Designing a nanobody against a bleomycin resistance protein

The target was a bleomycin resistance protein from Mucilaginibacter: MLTAINPKLPMRNKAITRDFYINKLGFTQFGGDYDGYLMVEKDNIQIHFFEFADLDPKKNYGQVYIRTDDIDAFFQLAKKQGADVTTLEYKPWMQREFSIHDPDNNLLTVGQSMV

The starting nanobody, numbered sequentially along its chain, was: QVQLVESGGGLVQAGDSLRLSCAASGRTDGTDAMGWFRQALGKEREFVAVIVFKKNKTMYTDSVKGRFTISRDNAKNTVYLQMNSLKPEDTAVYYCARITKNKRLGGAQGGYDFYWGQGTQVTVSS

Modelled complex:
């Protein structure tokens, strides 16, 4: 039985990524503090990062889809803290959604079920 | 099989009202929501309004909030869209949909099954 999955996304600079996820998105760092690796968590989800100093952000296609039961609260938090957010919209596939670009151009799409 | 029959469309003037009806016939067990979508010429189908049956919760796209009201008559298996203060931008084919949750709740196009009506034209002249 597979028991979990966690995204591993590239980061160019651990300190910059840590600051963004903690201070703009309200994540917490957890686990061991290893060189070239970062683990953050919020509520029941984890995101891991591996160092890729030479990453070209324009060629980064790292993406995750995050489900939430209160998209308005997370949208307002991200917007208030100055994260790069798209408009919160009602999508025809019955999700309310918005997206966030992190400092390395990883795309976080956040959705809440309308049904 | 479930069939959806929309009615109530037509040609009206800006500022007028219309009421769309969507009657569901056949077996409607397991329906989680019914909603209205619209498709203007040359555009993608967009969400308009939904009523979620479990909590009788309604939601609307921003451009219609305060003007459109979705409601349900459980006894007749019918859903209505009251459209007030119509604007030329509301011109579209309006589709009723029966919506069921997939057991795998997906964030993208895989989370719901949609059963569509034939559509009814609403044209709002200025």
């Amino acid at each position: 039985m597979l028991t979990a999955i966690n995204p591993k996304l590239p980061m160019r600079n651990k300190a910059i990524t840590r600051d963004f996820y903690i201070n703009k998105l309200g994540f917490t760092q957890f686990g061991g503090d290893y060189d070239g690796y970062l683990m953050v968590e919020k509520d029941n989800i984890q995101i891991h990062f591996f160092e890729f100093a030479d990453l070209d952000p324009k060629k980064n296609y790292g993406q995750v889809y995050i489900r939430t039961d209160d998209i308005d609260a997370f949208f307002q938090l991200a917007k208030k803290q100055g994260a790069d957010v798209t408009t919160l919209e009602y999508k025809p596939w019955m999700q309310r959604e918005f997206s966030i670009h992190d400092p390395d151009n990883n795309l976080l799409t956040v959705g809440q079920s309308m049904v | 099989q479930v069939q959806l029959v929309e009615s109530g469309g037509g040609l009206v003037q800006a500022g007028d009202s219309l009421r769309l009806s969507c009657a569901a016939s056949g077996r409607t067990d397991g329906t989680d929501a019914m909603g209205w979508f619209r498709q203007a010429l040359g555009k993608e189908r967009e969400f308009v309004a939904v009523i979620v049956f479990k909590k009788n919760k309604t939601m609307y796209t921003d451009s219609v909030k305060g003007r459109f009201t979705i409601s349900r008559d459980n006894a007749k298996n019918t859903v209505y869209l009251q459209m007030n203060s119509l604007k030329p931008e509301d011109t579209a084919v309006y589709y009723c949909a029966r919506i069921t949750k997939n057991k795998r709740l997906g964030g993208a196009q895989g989370g719901y099954d949609f059963y569509w009506g034939q559509g009814t034209q609403v044209t709002v002249s200025s």

All structures and outcomes below were computed rather than measured, and real binding may differ.

The first variant combined V50T, L105V and A108G. In the binder, V50 of CDR2 lay against target M94, while in CDR3 the L105 backbone hydrogen-bonded to target R67 and A108 grazed target W93. The predicted effect on binding was favorable, and this variant became the parent. T50 stayed on M94, V105 only brushed R67, and G108 sat lightly by target Y65, W93 and Q95. These contacts did not explain the gain.

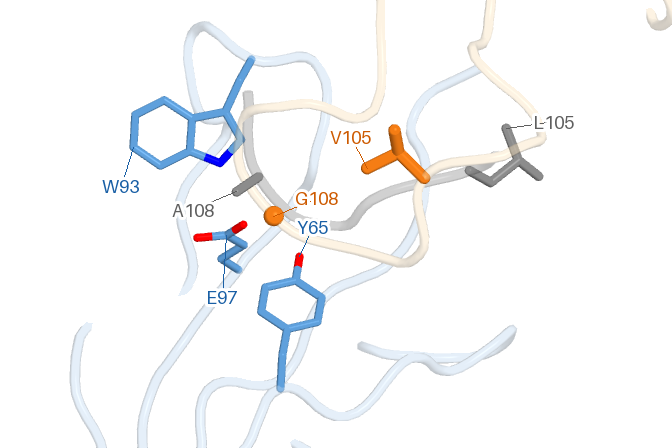
A108G and L105V near target Y65, W93 and E97, with old side chains gray, new ones orange and target residues blue. In every panel, a dashed line is a polar contact in that particular model; some don't hold up in repeat predictions, and the text doesn't count them.

G107P, Y112F and F114D came next, all in CDR3. G107 had grazed target R67, and F114 had rested on target W93 and M94. Y112 had covered target W93, M94, Q95 and V115, hydrogen-bonding to Q95, S113 and the M94 backbone. Per the prediction, the changes appeared to compromise binding severely. No reliable pose emerged. A stiffened loop, a missing hydroxyl or a charge beside nonpolar M94 could each have contributed.

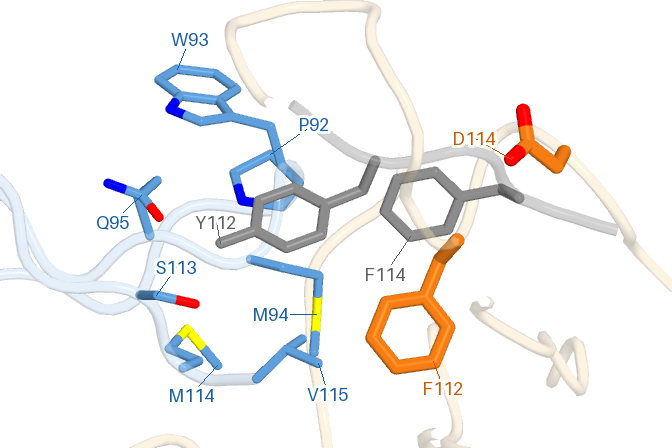
Y112F and F114D laid onto the parent's pose, near target W93, M94, Q95, S113 and V115.

G106T and F114L replaced a glycine at the edge of target R67 and the ring lying on target W93 and M94. This variant seemed, by prediction, to bind more strongly than the parent, and it took over that role. T106 still only skimmed R67, and L114 kept the M94 contact. The backbones of binder G108 and G110 now hydrogen-bonded to R67, and binder Q109 reached target Y65, although binder D32 and A33 eased off target V115 and Y112 left W93. The loop may have settled better against R67, but neither change could be credited alone.

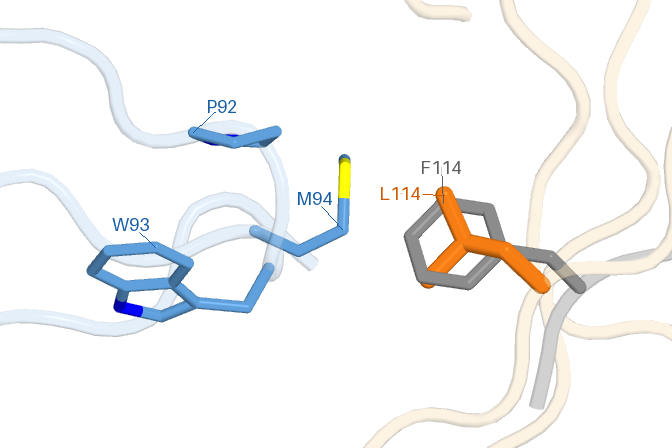
F114L beside target P92, W93 and M94.

I99L altered a CDR3 residue in contact with target M94. Its modelled effect was strongly unfavorable. L99 still touched M94, and binder F47 joined it, but binder Y112 lost M94 and binder K65 lost its hydrogen bond to target Y90. Leucine branches farther from the backbone than isoleucine, so the fit around M94 probably depended on shape as well as hydrophobicity.

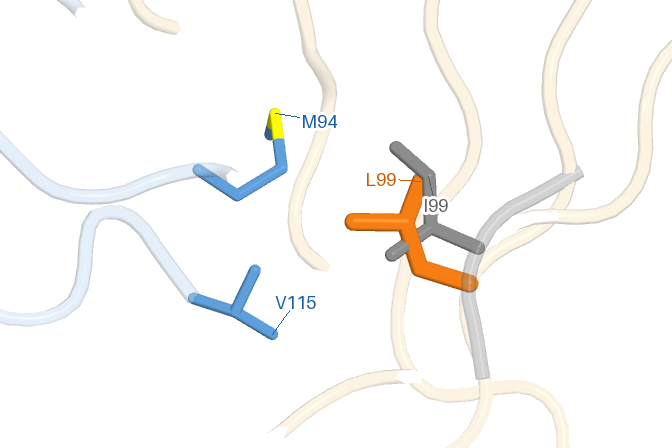
I99L beside target M94 and V115.

L114A shortened another binder side chain resting on target M94. In the model, it appeared to weaken binding greatly, and the complex could not be placed with confidence. Alanine was probably too small to cover the methionine as leucine and phenylalanine had.

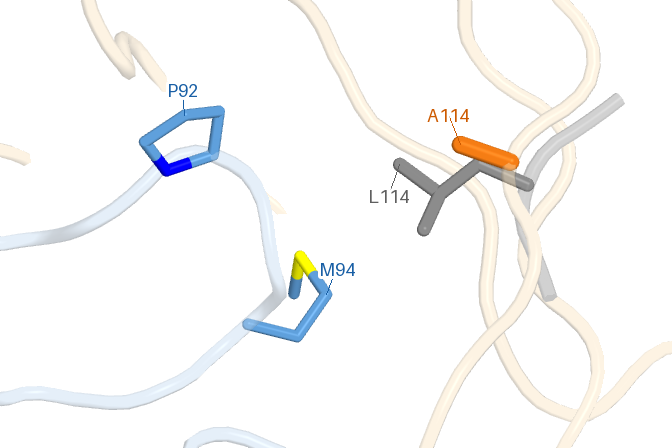
L114A beside target P92 and M94.

M59E changed a CDR2 residue that lay across target Y90 and M114. The variant was predicted to bind less strongly than the parent. E59 touched and hydrogen-bonded to Y90 but gave up M114, and the bond from binder K65 to Y90 disappeared. The new polar contact apparently did not repay the loss of nonpolar packing.

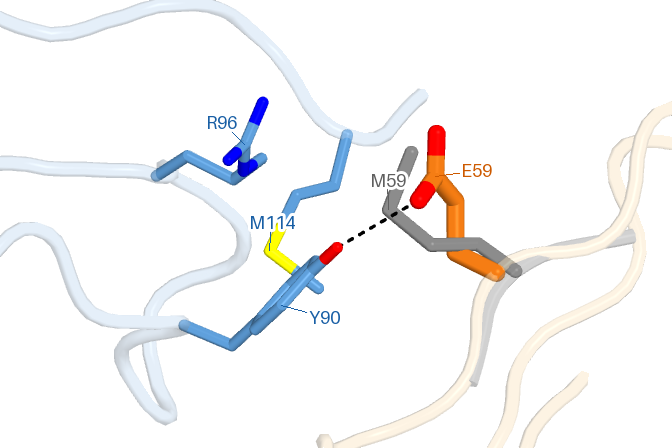
M59E beside target Y90, R96 and M114.

T106S, Q109M and G110E were combined in CDR3. T106 had brushed target R67, Q109 had leaned on target Y65 and W93, and the G110 backbone had bonded to R67. The computed effect was very unfavorable. The pose shifted: S106 still grazed R67, M109 kept only W93, and E110 found no lasting partner. The G108 bond to R67 and the K65 bond to target Y90 were also lost. Placing an acid near the arginine had produced no salt bridge, and the changes may instead have distorted the loop.

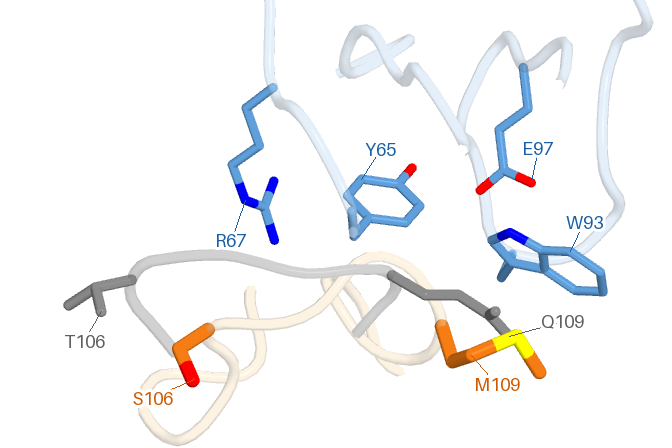
Q109M and T106S near target Y65, R67, W93 and E97.

The next variant carried V52I, G107A and Y112D. V52 of CDR2 had touched target V115, G107 had skimmed target R67, and Y112 had contacted target M94 and V115 while hydrogen-bonding to S113. Per the model, the set appeared to compromise binding badly. I52 and A107 kept similar contacts, but D112 made only glancing ones. Binder G108 lost R67, Q109 lost target Y65, and K65 lost target Y90. A charge at this partly nonpolar spot was a plausible cause, though it was not tested alone.

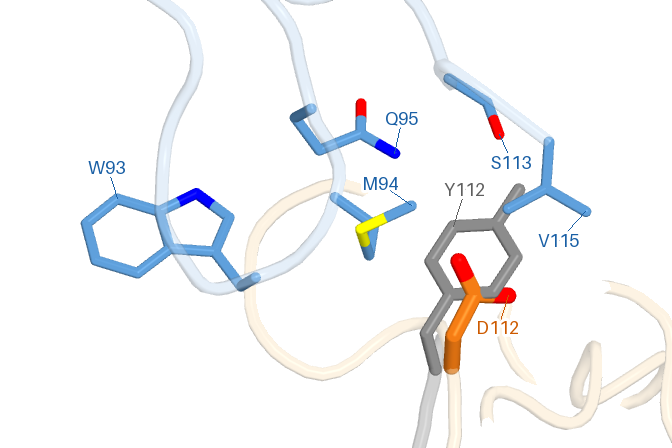
Y112D among target W93, M94, Q95, S113 and V115.

D32G, G108D and G110A replaced a CDR1 residue grazing target V115 and both glycines whose backbones bonded to target R67. It seemed from the prediction that this variant bound far less strongly than the parent. It had no dependable pose. Glycine permits backbone angles that other residues disfavor, so the loop may have lost the shape that suited R67.

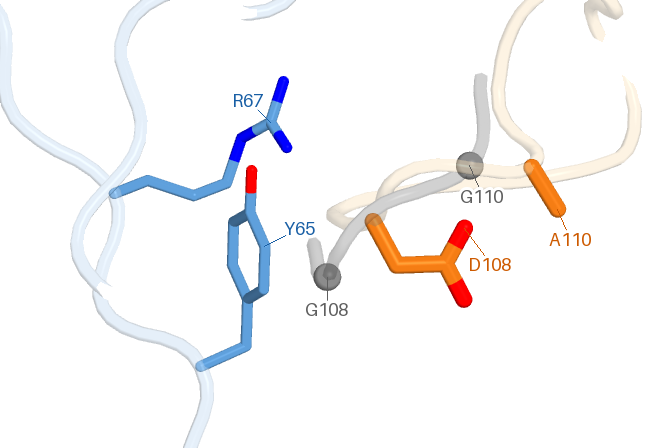
G108D and G110A near target Y65 and R67.

G108I changed just one of those glycines bonded to target R67. The expected effect was strongly unfavorable. I108 lay on target Y65, binder Q109 lost that ring, and neither position 108 nor G110 bonded to R67 any longer. The side chain seemed to displace its neighbor and draw the backbone away from the arginine.

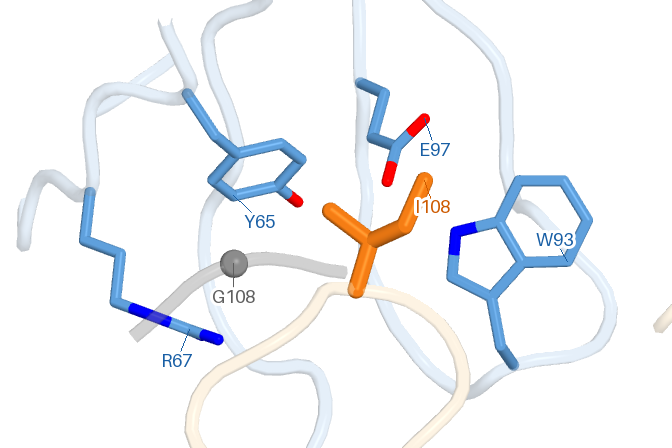
G108I near target Y65, R67, W93 and E97, with the parent laid onto the new pose.

M59Y, T106G and Y112F were then tried together. M59 had spanned target Y90 and M114, T106 had bordered target R67, and Y112 had touched target M94 and V115 and bonded to S113. In the calculation, they appeared to harm binding greatly, leaving no trustworthy pose. Phenylalanine cannot make the side-chain bond to S113, but Y112F was never isolated, and the other changes may have mattered as much.

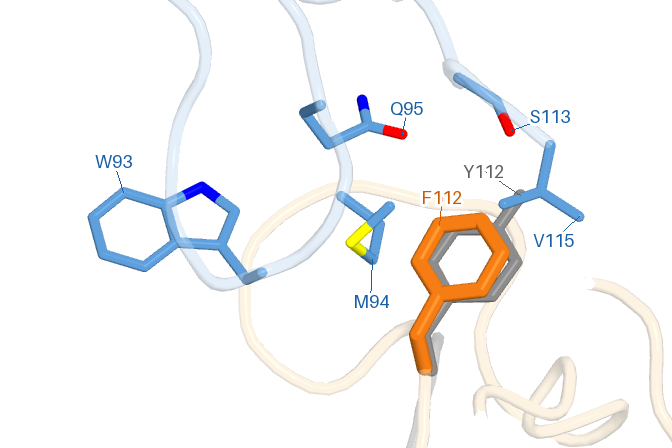
Y112F among target W93, M94, Q95, S113 and V115.

G108M returned to the glycine whose backbone bonded to target R67. The variant was expected to bind less strongly than the parent. Like isoleucine, M108 took target Y65 from Q109, and the R67 bonds of positions 108 and 110 were lost. Binder K55 gained a hydrogen bond to the target V115 backbone. That bond, or methionine's flexibility, may have made the penalty milder than isoleucine's.

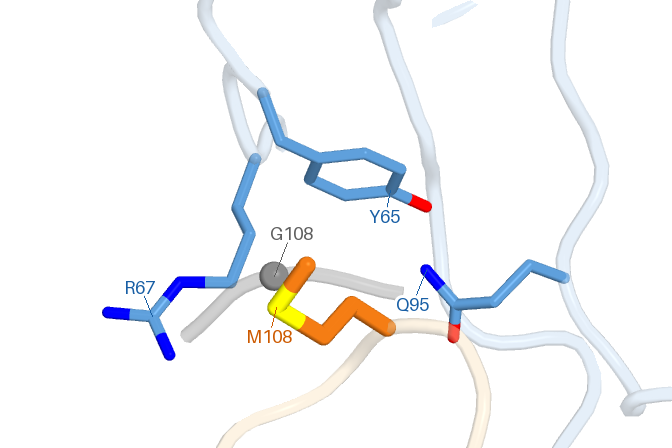
G108M near target Y65, R67 and Q95.

I99T and G108L altered the isoleucine on target M94 and the same glycine by target R67. The predicted effect was heavily unfavorable, and no pose could be trusted. Threonine offered M94 less nonpolar surface and leucine again put bulk at 108, so either could have been responsible.

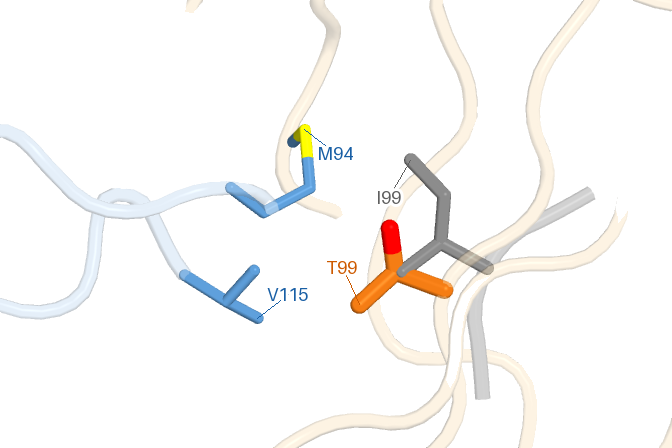
I99T beside target M94 and V115.

V52I, on its own, enlarged the CDR2 residue touching target V115. Per the prediction, it appeared to be neutral, and the parent was kept. I52 stayed on V115, while binder K65 lost its bond to target Y90. This suggested that the bond was dispensable, and that the earlier loss with V52I owed more to G107A, Y112D or both.

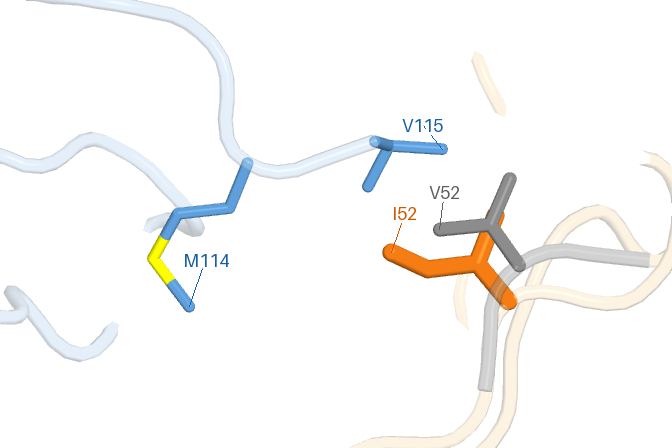
V52I beside target M114 and V115.

Y112N replaced the CDR3 tyrosine that touched target M94 and V115 and hydrogen-bonded to S113. The variant was modelled as binding more strongly than the parent, and it was carried forward. N112 kept those contacts and added a hydrogen bond to the M94 backbone. Binder A33 and K101 closed on V115 and F47 on M94, although K65 again lost target Y90. A compact, uncharged amide probably preserved the hydrogen bonding while letting its neighbors approach, which would fit the poor predictions for variants carrying phenylalanine or aspartate there.

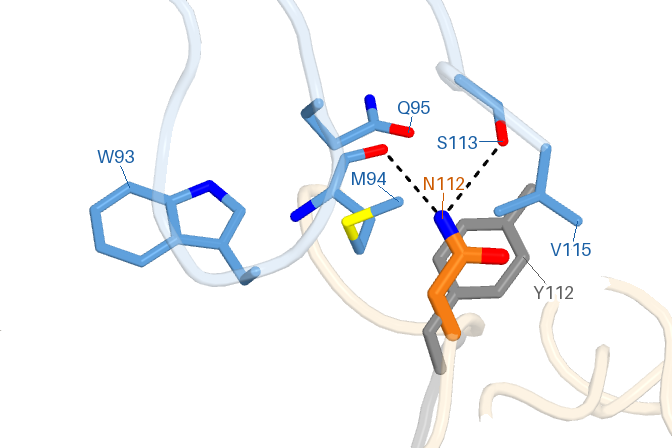
Y112N among target W93, M94, Q95, S113 and V115.

The best design overall carried V50T, L105V, G106T, A108G, Y112N and F114L. It was predicted to bind far better than the start, with moderate confidence in the modelled interface.

Its sequence was: QVQLVESGGGLVQAGDSLRLSCAASGRTDGTDAMGWFRQALGKEREFVATIVFKKNKTMYTDSVKGRFTISRDNAKNTVYLQMNSLKPEDTAVYYCARITKNKRVTGGQGGNDLYWGQGTQVTVSS

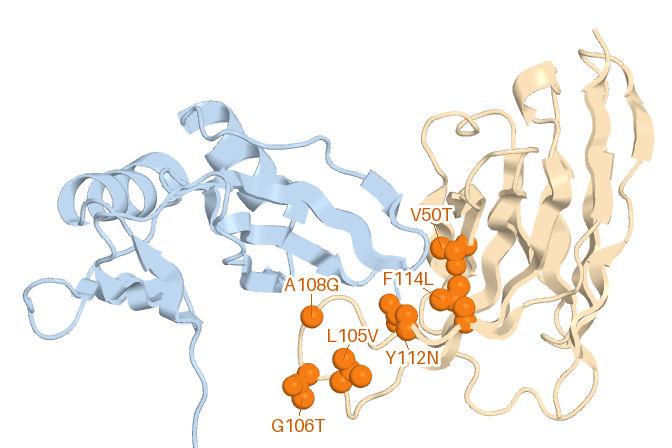
The final complex, with the target pale blue, the binder pale orange and side chains differing from the start shown as orange spheres.

Taken together, the predictions favored a close, mostly nonpolar enclosure of target M94 by binder F37, F47, T50, I99 and L114. Isoleucine suited position 99 better than leucine, and 114 needed more bulk than alanine. Target V115 was covered by binder A33, K101 and either valine or isoleucine at 52, while target Y90 and M114 preferred methionine to glutamate at binder position 59. At binder 112, the predictions favored a small, neutral side chain able to hydrogen-bond to target S113 and the M94 backbone. Target R67 was best met by the backbone of binder G107, G108 and G110, leaving Q109 on target Y65 and W93. The predictions argued against bulk at 108, against loosening the fit around M94 and, less firmly, against acidic side chains at these contact positions.